# Editing a nanobody against a dinitrogenase cofactor biosynthesis protein

The target is a dinitrogenase iron-molybdenum cofactor biosynthesis protein from Desulfobacterales, possibly a single domain of it.

Target sequence: MKIAVTATGRDITSDLDPRFGRAEYFILVDADSMKYEVVENTQNLNLPQGAGIQAGKTIVENNADVLISGNCGPKAFKVLTSAGVKVVVGPRGRVIDAVEKYKNGELTVTDAANVDGHWV

Starting nanobody sequence: QVQLVESGGGLVQAGGSLRLSCAASGFLDDSAIFHWYRQAPGKEREWVAAIISPSDSTHYADSVKGRFTISRDNAKNTVYLQMNSLKPEDTAVYYCNVQQSGRSGKPDNYWGQGTQVTVSA

Folding the sequences together gives this model.
């Protein structure tokens, strides 16, 4: 199972980025081994619109099963859920903490977007 | 820039115990993740256990839970795998791995050369 987390840095101890579409990085964590890969999202940071949709496509293209982010807009949420990606919004703290909480069943898969997609 | 040397492998009877060591030299990031992997003849390398700096959070494959314990000694930059209640199915070459932040924007991975563990029936 591959878990994608929005991050402000390049390693598993980085802070979770509350933004989805405009997060600087996605950390892709193997839930069993805790090995991770880094995907940069810098090309989407300056988009006037559609950052969430493009970030959603990036997550799907990297074969993530789960996305953990502080926020997720409605268009991004639709892209992700239509592709079978489970979405968890609202966690704060470090990437590793969020992954461990998800593995322990302490996080709930989210049924709806939690912010307007314009600014995420 | 990180070198890993495994030791402690050998021949042991089923039900026995071994402790593997992985001595690390070079620069280790504060957020390094240490792994043990193993590879049996004719099989793909499989993940066994992980310990994550600095929290020392530990993770195990289902096949070894309750029998194996991963630990580390920060002062010696050494990671251990205590293997109890060994089974013939645990026979493999055991590899140490470190994953840490790389300067290229992708994590660096370092591997040791491996140590053989053989468990006889």
């Amino acid at each position: 199972m591959k878990i994608a987390v929005t991050a402000t840095g390049r390693d598993i101890t980085s802070d979770l980025d509350p933004r989805f579409g405009r997060a600087e990085y996605f950390i892709l964590v193997d839930a069993d081994s805790m090995k991770y890969e880094v995907v940069e999202n810098t090309q989407n940071l300056n988009l006037p619109q559609g950052a969430g949709i493009q970030a959603g496509k990036t997550i799907v293209e990297n074969n993530a099963d789960v996305l953990i982010s502080g926020n997720c807009g409605p268009k991004a949420f639709k892209v992700l859920t239509s592709a079978g990606v489970k979405v968890v919004v609202g966690p704060r703290g470090r990437v590793i903490d969020a992954v461990e909480k998800y593995k322990n069943g302490e996080l709930t898969v989210t049924d709806a977007a939690n912010v307007d997609g314009h600014w995420v | 820039q990180v070198q890993l040397v495994e030791s402690g492998g050998g021949l042991v009877q089923a039900g026995g115990s071994l402790r593997l060591s992985c001595a690390a030299s070079g620069f280790l990031d504060d957020s390094a993740i240490f792994h043990w992997y193993r590879q049996a003849p004719g099989k793909e390398r499989e993940w066994v256990a992980a310990i994550i700096s600095p929290s020392d959070s530990t993770h195990y494959a289902d096949s070894v839970k309750g029998r194996f314990t991963i630990s580390r000694d920060n002062a010696k930059n050494t990671v251990y795998l205590q293997m109890n209640s060994l089974k013939p199915e645990d026979t493999a070459v055991y590899y140490c791995n470190v994953q840490q932040s790389g300067r290229s924007g992708k994590p660096d991975n370092y591997w040791g050369q491996g140590t053989q563990v053989t468990v006889s029936a």

The target's site comprises a strand (M34 to V38), loop residues (R10 to T13, D32, S33, R94) and helical residues (I96, D97, E100, K103). Numbering runs sequentially along each chain and follows no antibody scheme. All structures and outcomes here are computed, not measured.

Each trial is compared with the parent sequence, the best design up to that point.

## Trial 1: S101->F

Binder S101, in CDR3, hydrogen-bonds to target D11. Compared with the parent sequence, S101->F produces far looser predicted binding. The variant cannot be placed reliably on the target, perhaps because the ring is too bulky for this spot.

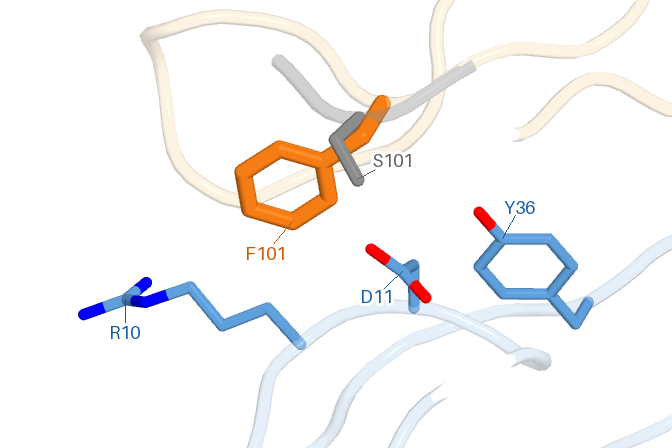
S101->F near target R10, D11 and Y36, with the old side chain gray, the new one orange and target residues blue. Here and below, any dashes link polar atoms that lie close in one sampled model; the discussion ignores those that don't recur across predictions.

## Trial 2: S31->H/S57->D/N97->F

Binder S31 (CDR1) hydrogen-bonds to target D11 and rests against T13. S57 (CDR2) hydrogen-bonds to target E100, and N97 (CDR3) grazes target K35. In predicted binding, this variant is severely impaired. No dependable complex emerges. An aspartate could repel E100, but any of the edits may be responsible.

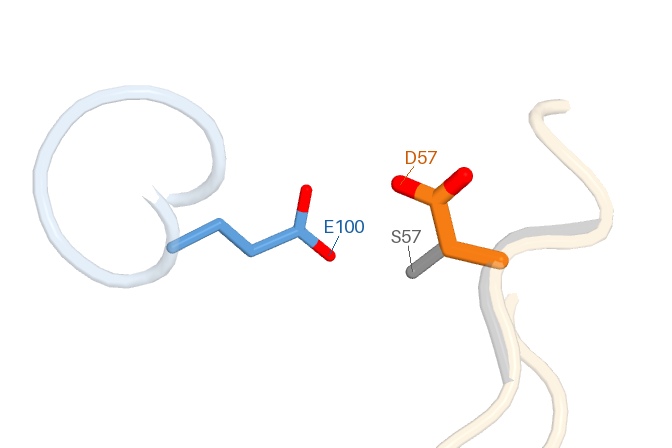
S57->D beside target E100, with the variant laid onto the earlier design's pose.

## Trial 3: I52->L

Binder I52, in CDR2, lies against target M34 and I96. I52->L leaves predicted binding about where it was. Leucine keeps both contacts, suggesting that this hydrophobic patch accepts either isomer. The parent sequence retains isoleucine.

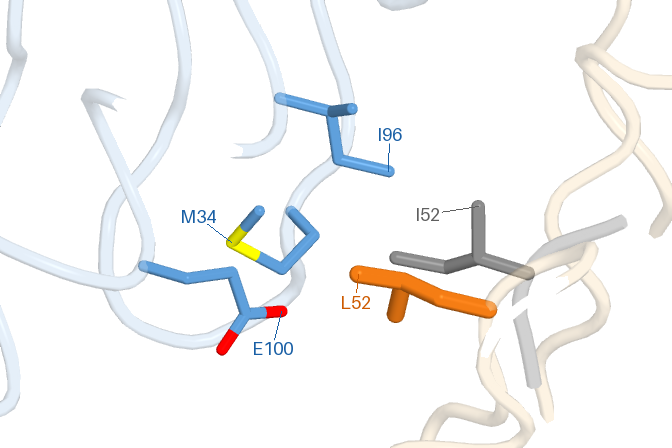
I52->L with target M34, I96 and E100.

## Trial 4: S31->R/I52->T

Binder S31 contacts target D11 and T13, while I52 covers target M34 and I96. The double variant is expected to bind far less tightly than the parent sequence. Its placement is uncertain. Arginine may crowd the target loop, or the smaller, polar threonine may cover the hydrophobic patch poorly.

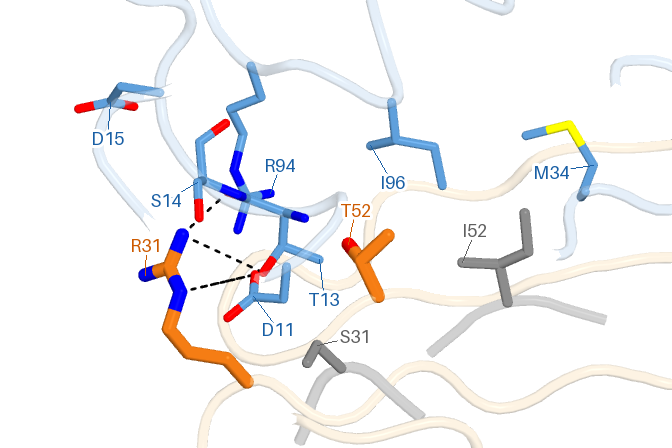
S31->R/I52->T with target residues including D11, T13, M34 and I96.

## Trial 5: S55->T

Binder S55, in CDR2, has no consistent target contact. With S55->T, predicted binding is enhanced, and the edit is carried forward. Threonine just brushes target I96. Its extra methyl group may extend the hydrophobic contact, though so light a touch explains little.

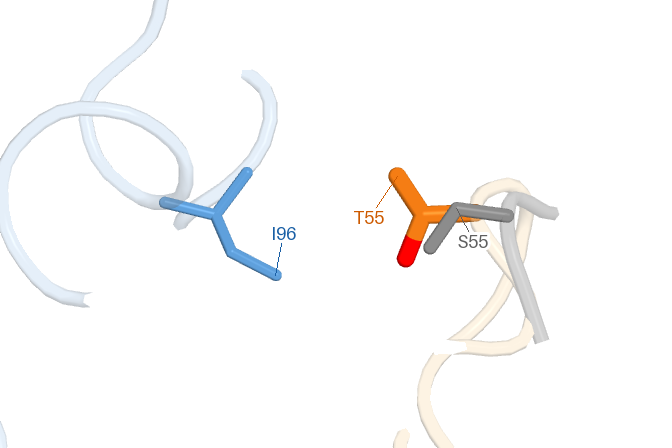
S55->T beside target I96.

## Trial 6: N109->R

Binder N109, in CDR3, hydrogen-bonds to target K35. The computed change for N109->R is a large decrease in binding. Arginine forms a salt bridge with target E37 and a hydrogen bond to the Y36 backbone, but brings its positive charge against K35. Binder framework residue Y37 also loses its contact with that lysine. Repulsion probably outweighs the new bonds.

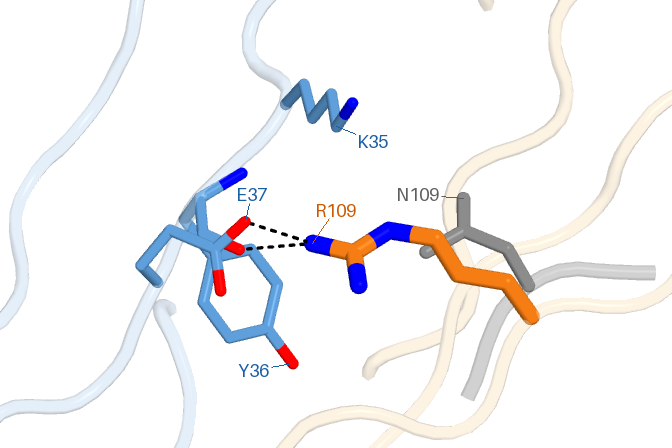
N109->R with target K35, Y36 and E37.

## Trial 7: D29->R/G102->S

Binder D29 (CDR1) sits near target D11, another negative charge, and G102 (CDR3) has no lasting contact. Relative to the parent sequence, D29->R/G102->S produces tighter predicted binding, and both edits are kept.

R29 only skims target D11, and S102 skims target R10. Binder S101 gains contact with R10 and framework W47 bonds to the target S33 backbone, while some packing around target K35 is lost. Relief of charge repulsion is a plausible cause, but neither edit is tested alone.

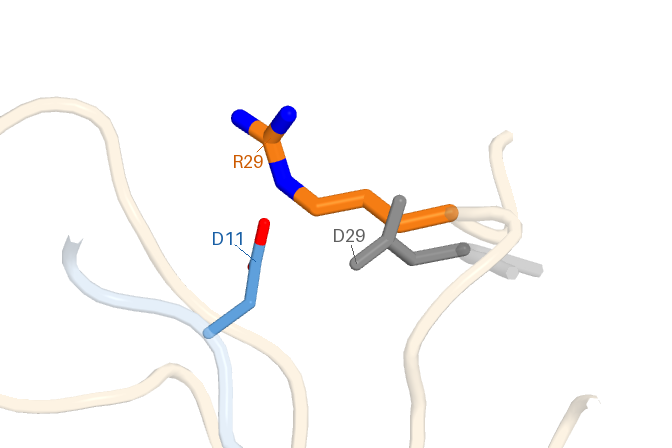
D29->R beside target D11.

## Trial 8: S101->A

Binder S101 now touches target R10 and D11, hydrogen-bonds to D11, and bonds through its backbone to Y36. In predicted binding, the S101->A variant is essentially unchanged, so serine stays. Alanine keeps everything except the D11 hydrogen bond. Set beside phenylalanine, this suggests that small size matters more than the hydroxyl.

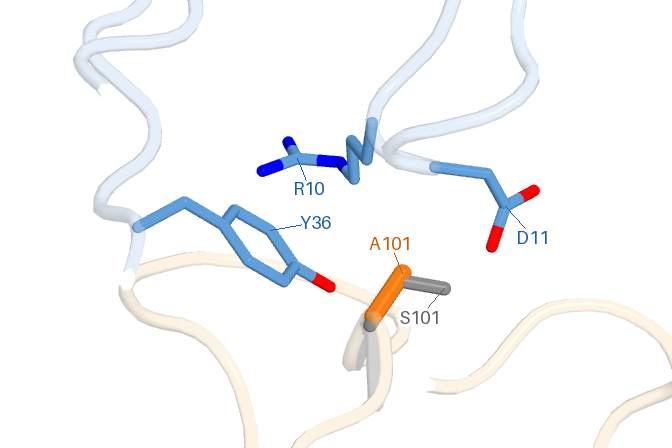
S101->A with target R10, D11 and Y36.

## Trial 9: P54->V/R103->P/N109->D

Binder P54 (CDR2) grazes target T13. In CDR3, the R103 backbone bonds to target R10, and N109 now only brushes target K35. This combination improves predicted binding and becomes the parent sequence.

V54 settles against T13 as binder S31 leaves it and bonds to target D11. P103 loses the R10 bond. D109 forms a salt bridge with K35, and binder H35 and Y37 regain contact with that lysine. Charge pairing would fit the opposite result with arginine at 109, although the three edits share the credit.

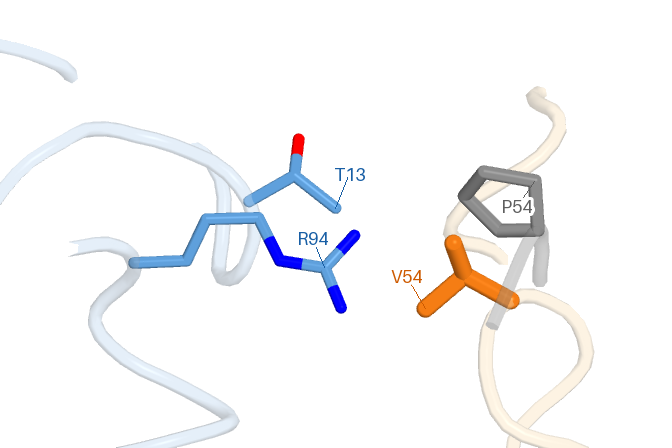
P54->V with target T13 and R94.

## Trial 10: A50->T/S104->T/G105->P

Binder A50 (CDR2) lightly touches target S33. In CDR3, S104 has no regular partner and G105 grazes target R10. The variant is expected to bind about as tightly as the parent sequence and is not kept. T50 bonds to the S33 backbone, the T104 backbone bonds to R10, and P105 meets target E40. The contacts do not explain why no gain follows.

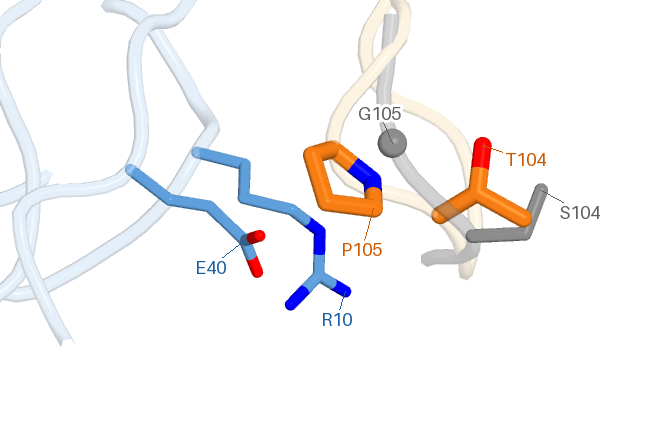
S104->T/G105->P with target R10 and E40.

## Trial 11: N97->K

Binder N97 now hydrogen-bonds to target K35. With N97->K, predicted binding is greatly diminished. The bond gives way to two neighbouring positive charges, and binder H35 and Y37 lose their hold on K35. Repulsion likely disrupts the cluster around this lysine.

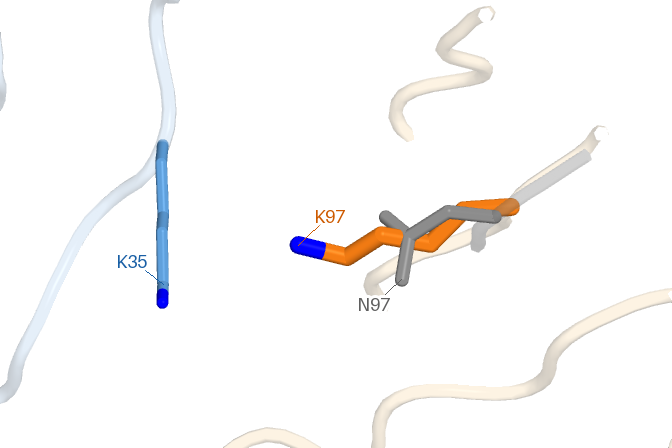
N97->K beside target K35.

## Trial 12: R29->W/S31->T

Binder R29 skims target D11, and binder S31 hydrogen-bonds to it. The computed change for this pair is a large decrease in binding. W29 finds no stable partner. T31 presses against target D11 and T13 without the hydrogen bond, and binder S101 loses its D11 bond too. Threonine's branch may disturb the fit, or losing arginine's charge may matter.

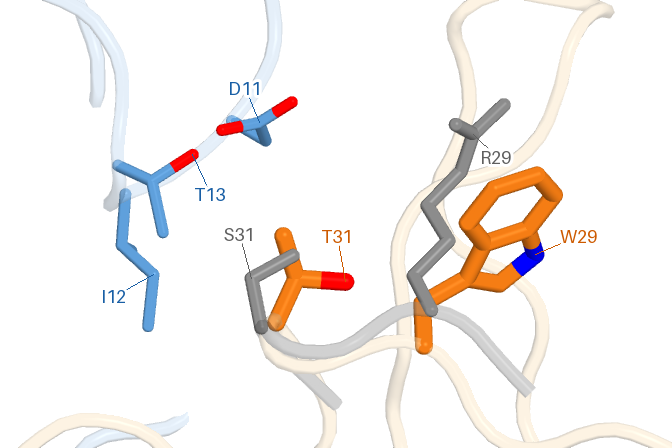
R29->W/S31->T with target D11, I12 and T13.

## Trial 13: V54->N/Q99->S/D109->E

Binder V54 rests on target T13, and D109 pairs with target K35. Q99 (CDR3) lies along target K35 and Y36, bonding to the Y36 backbone. Against the parent sequence, these edits produce far looser predicted binding.

E109 keeps the salt bridge, but N54 and S99 scarcely reach the target. The Y36 bonds from binder positions 99 and 101 disappear, as does binder P107's contact with target V38. A weakened grip on the strand is a likely cause, though no edit is isolated.

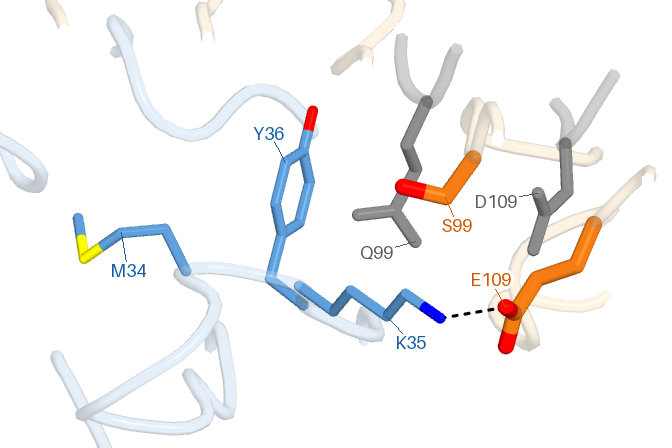
Q99->S/D109->E with target M34, K35 and Y36.

## Trial 14: S101->A/S104->T

Binder S101 bonds to target D11 and Y36, while S104 makes no persistent contact. S101->A/S104->T does not appreciably move predicted binding, and the parent sequence stands. A101 keeps the backbone bond to Y36, and T104 merely brushes target R10. Again the hydroxyl at 101 appears dispensable.

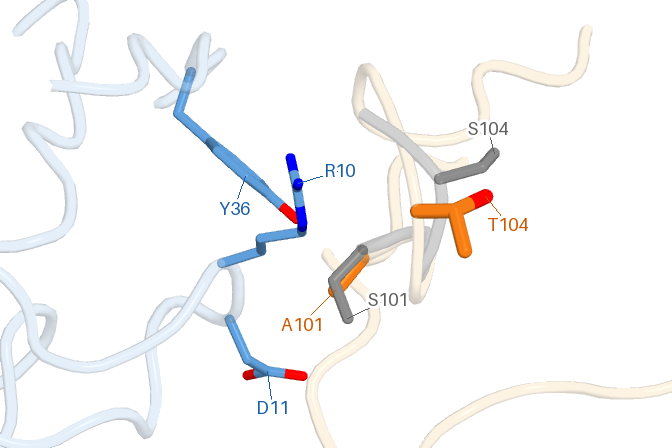
S101->A/S104->T with target R10, D11 and Y36.

## Trial 15: G105->R

Binder G105 lightly touches target R10. Taken alone, G105->R is expected to make binding weaker than in the parent sequence. Arginine gains a salt bridge with target E37, a backbone bond with V38 and a hydrogen bond to N62, but binder P107 comes off V38. Lost packing or lost glycine flexibility may cost more than these bonds return.

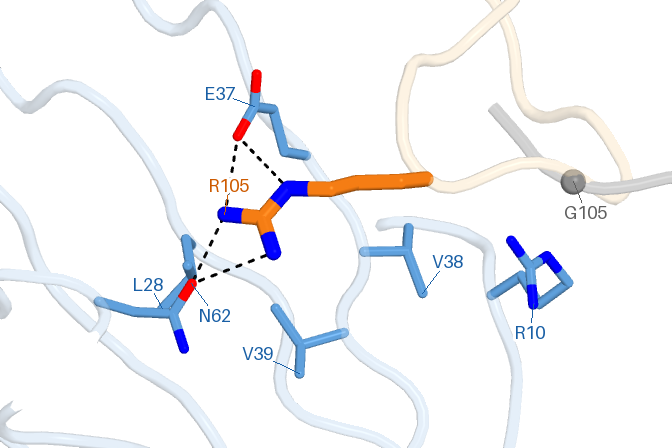
G105->R with target residues including R10, E37, V38 and N62, with the old binder laid onto the new pose.

## Trial 16: S101->A/G105->P

Binder S101 bonds to target D11 and Y36, and G105 grazes target R10. With S101->A/G105->P, predicted binding is preserved, and neither edit is adopted. A101 retains the Y36 bond, and P105 rests on target E40. Since rigid proline is tolerated, displaced packing seems a better explanation than lost flexibility for the arginine result.

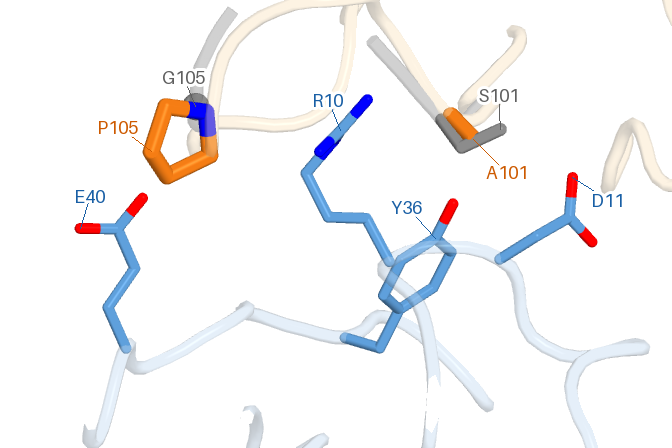
S101->A/G105->P with target R10, D11, Y36 and E40.

## The resulting design

The best design comes from trial 9 and carries D29->R/P54->V/S55->T/G102->S/R103->P/N109->D. It is predicted to bind far better than the starting nanobody, with a confidently modelled interface.

Final sequence: QVQLVESGGGLVQAGGSLRLSCAASGFLRDSAIFHWYRQAPGKEREWVAAIISVTDSTHYADSVKGRFTISRDNAKNTVYLQMNSLKPEDTAVYYCNVQQSSPSGKPDDYWGQGTQVTVSA

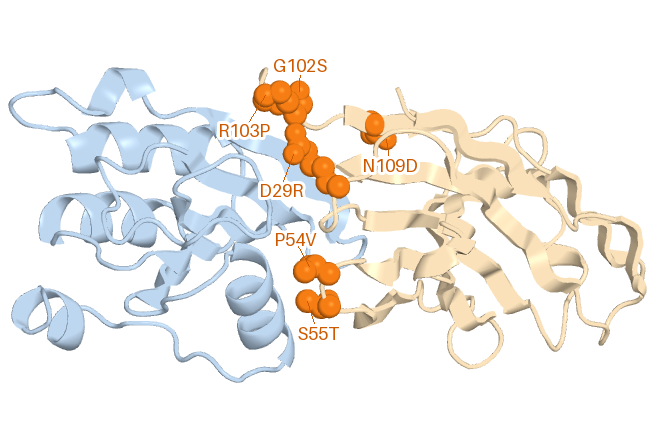
The final complex, with the target pale blue, the binder pale orange and side chains that differ from the start as orange spheres.

## What this target wants from a binder

The predictions favor acidic and neutral polar partners around target K35: binder D109 and N97, with H35 and Y37 packed alongside. Further along the target strand, they favor a long polar Q99 reaching Y36, a small serine or alanine at 101, and P107 against V38. Binder I33 and W47, never edited, add packing on target I12/Y36 and D32/S33 respectively.

Target M34 and I96 suit an aliphatic residue at binder position 52, with threonine preferred to serine at 55. Binder V54 covers target T13, while S57 and H59 hydrogen-bond to target E100 and K103. Near target D11, the favored designs keep binder S31 and drop the acid at 29, although that evidence comes only from combined edits.

The predictions argue against positive charge at binder positions 97 and 109, a bulky ring at 101 and arginine at 105. Extra bonds offer no predicted benefit here when they come at the expense of packing along the strand.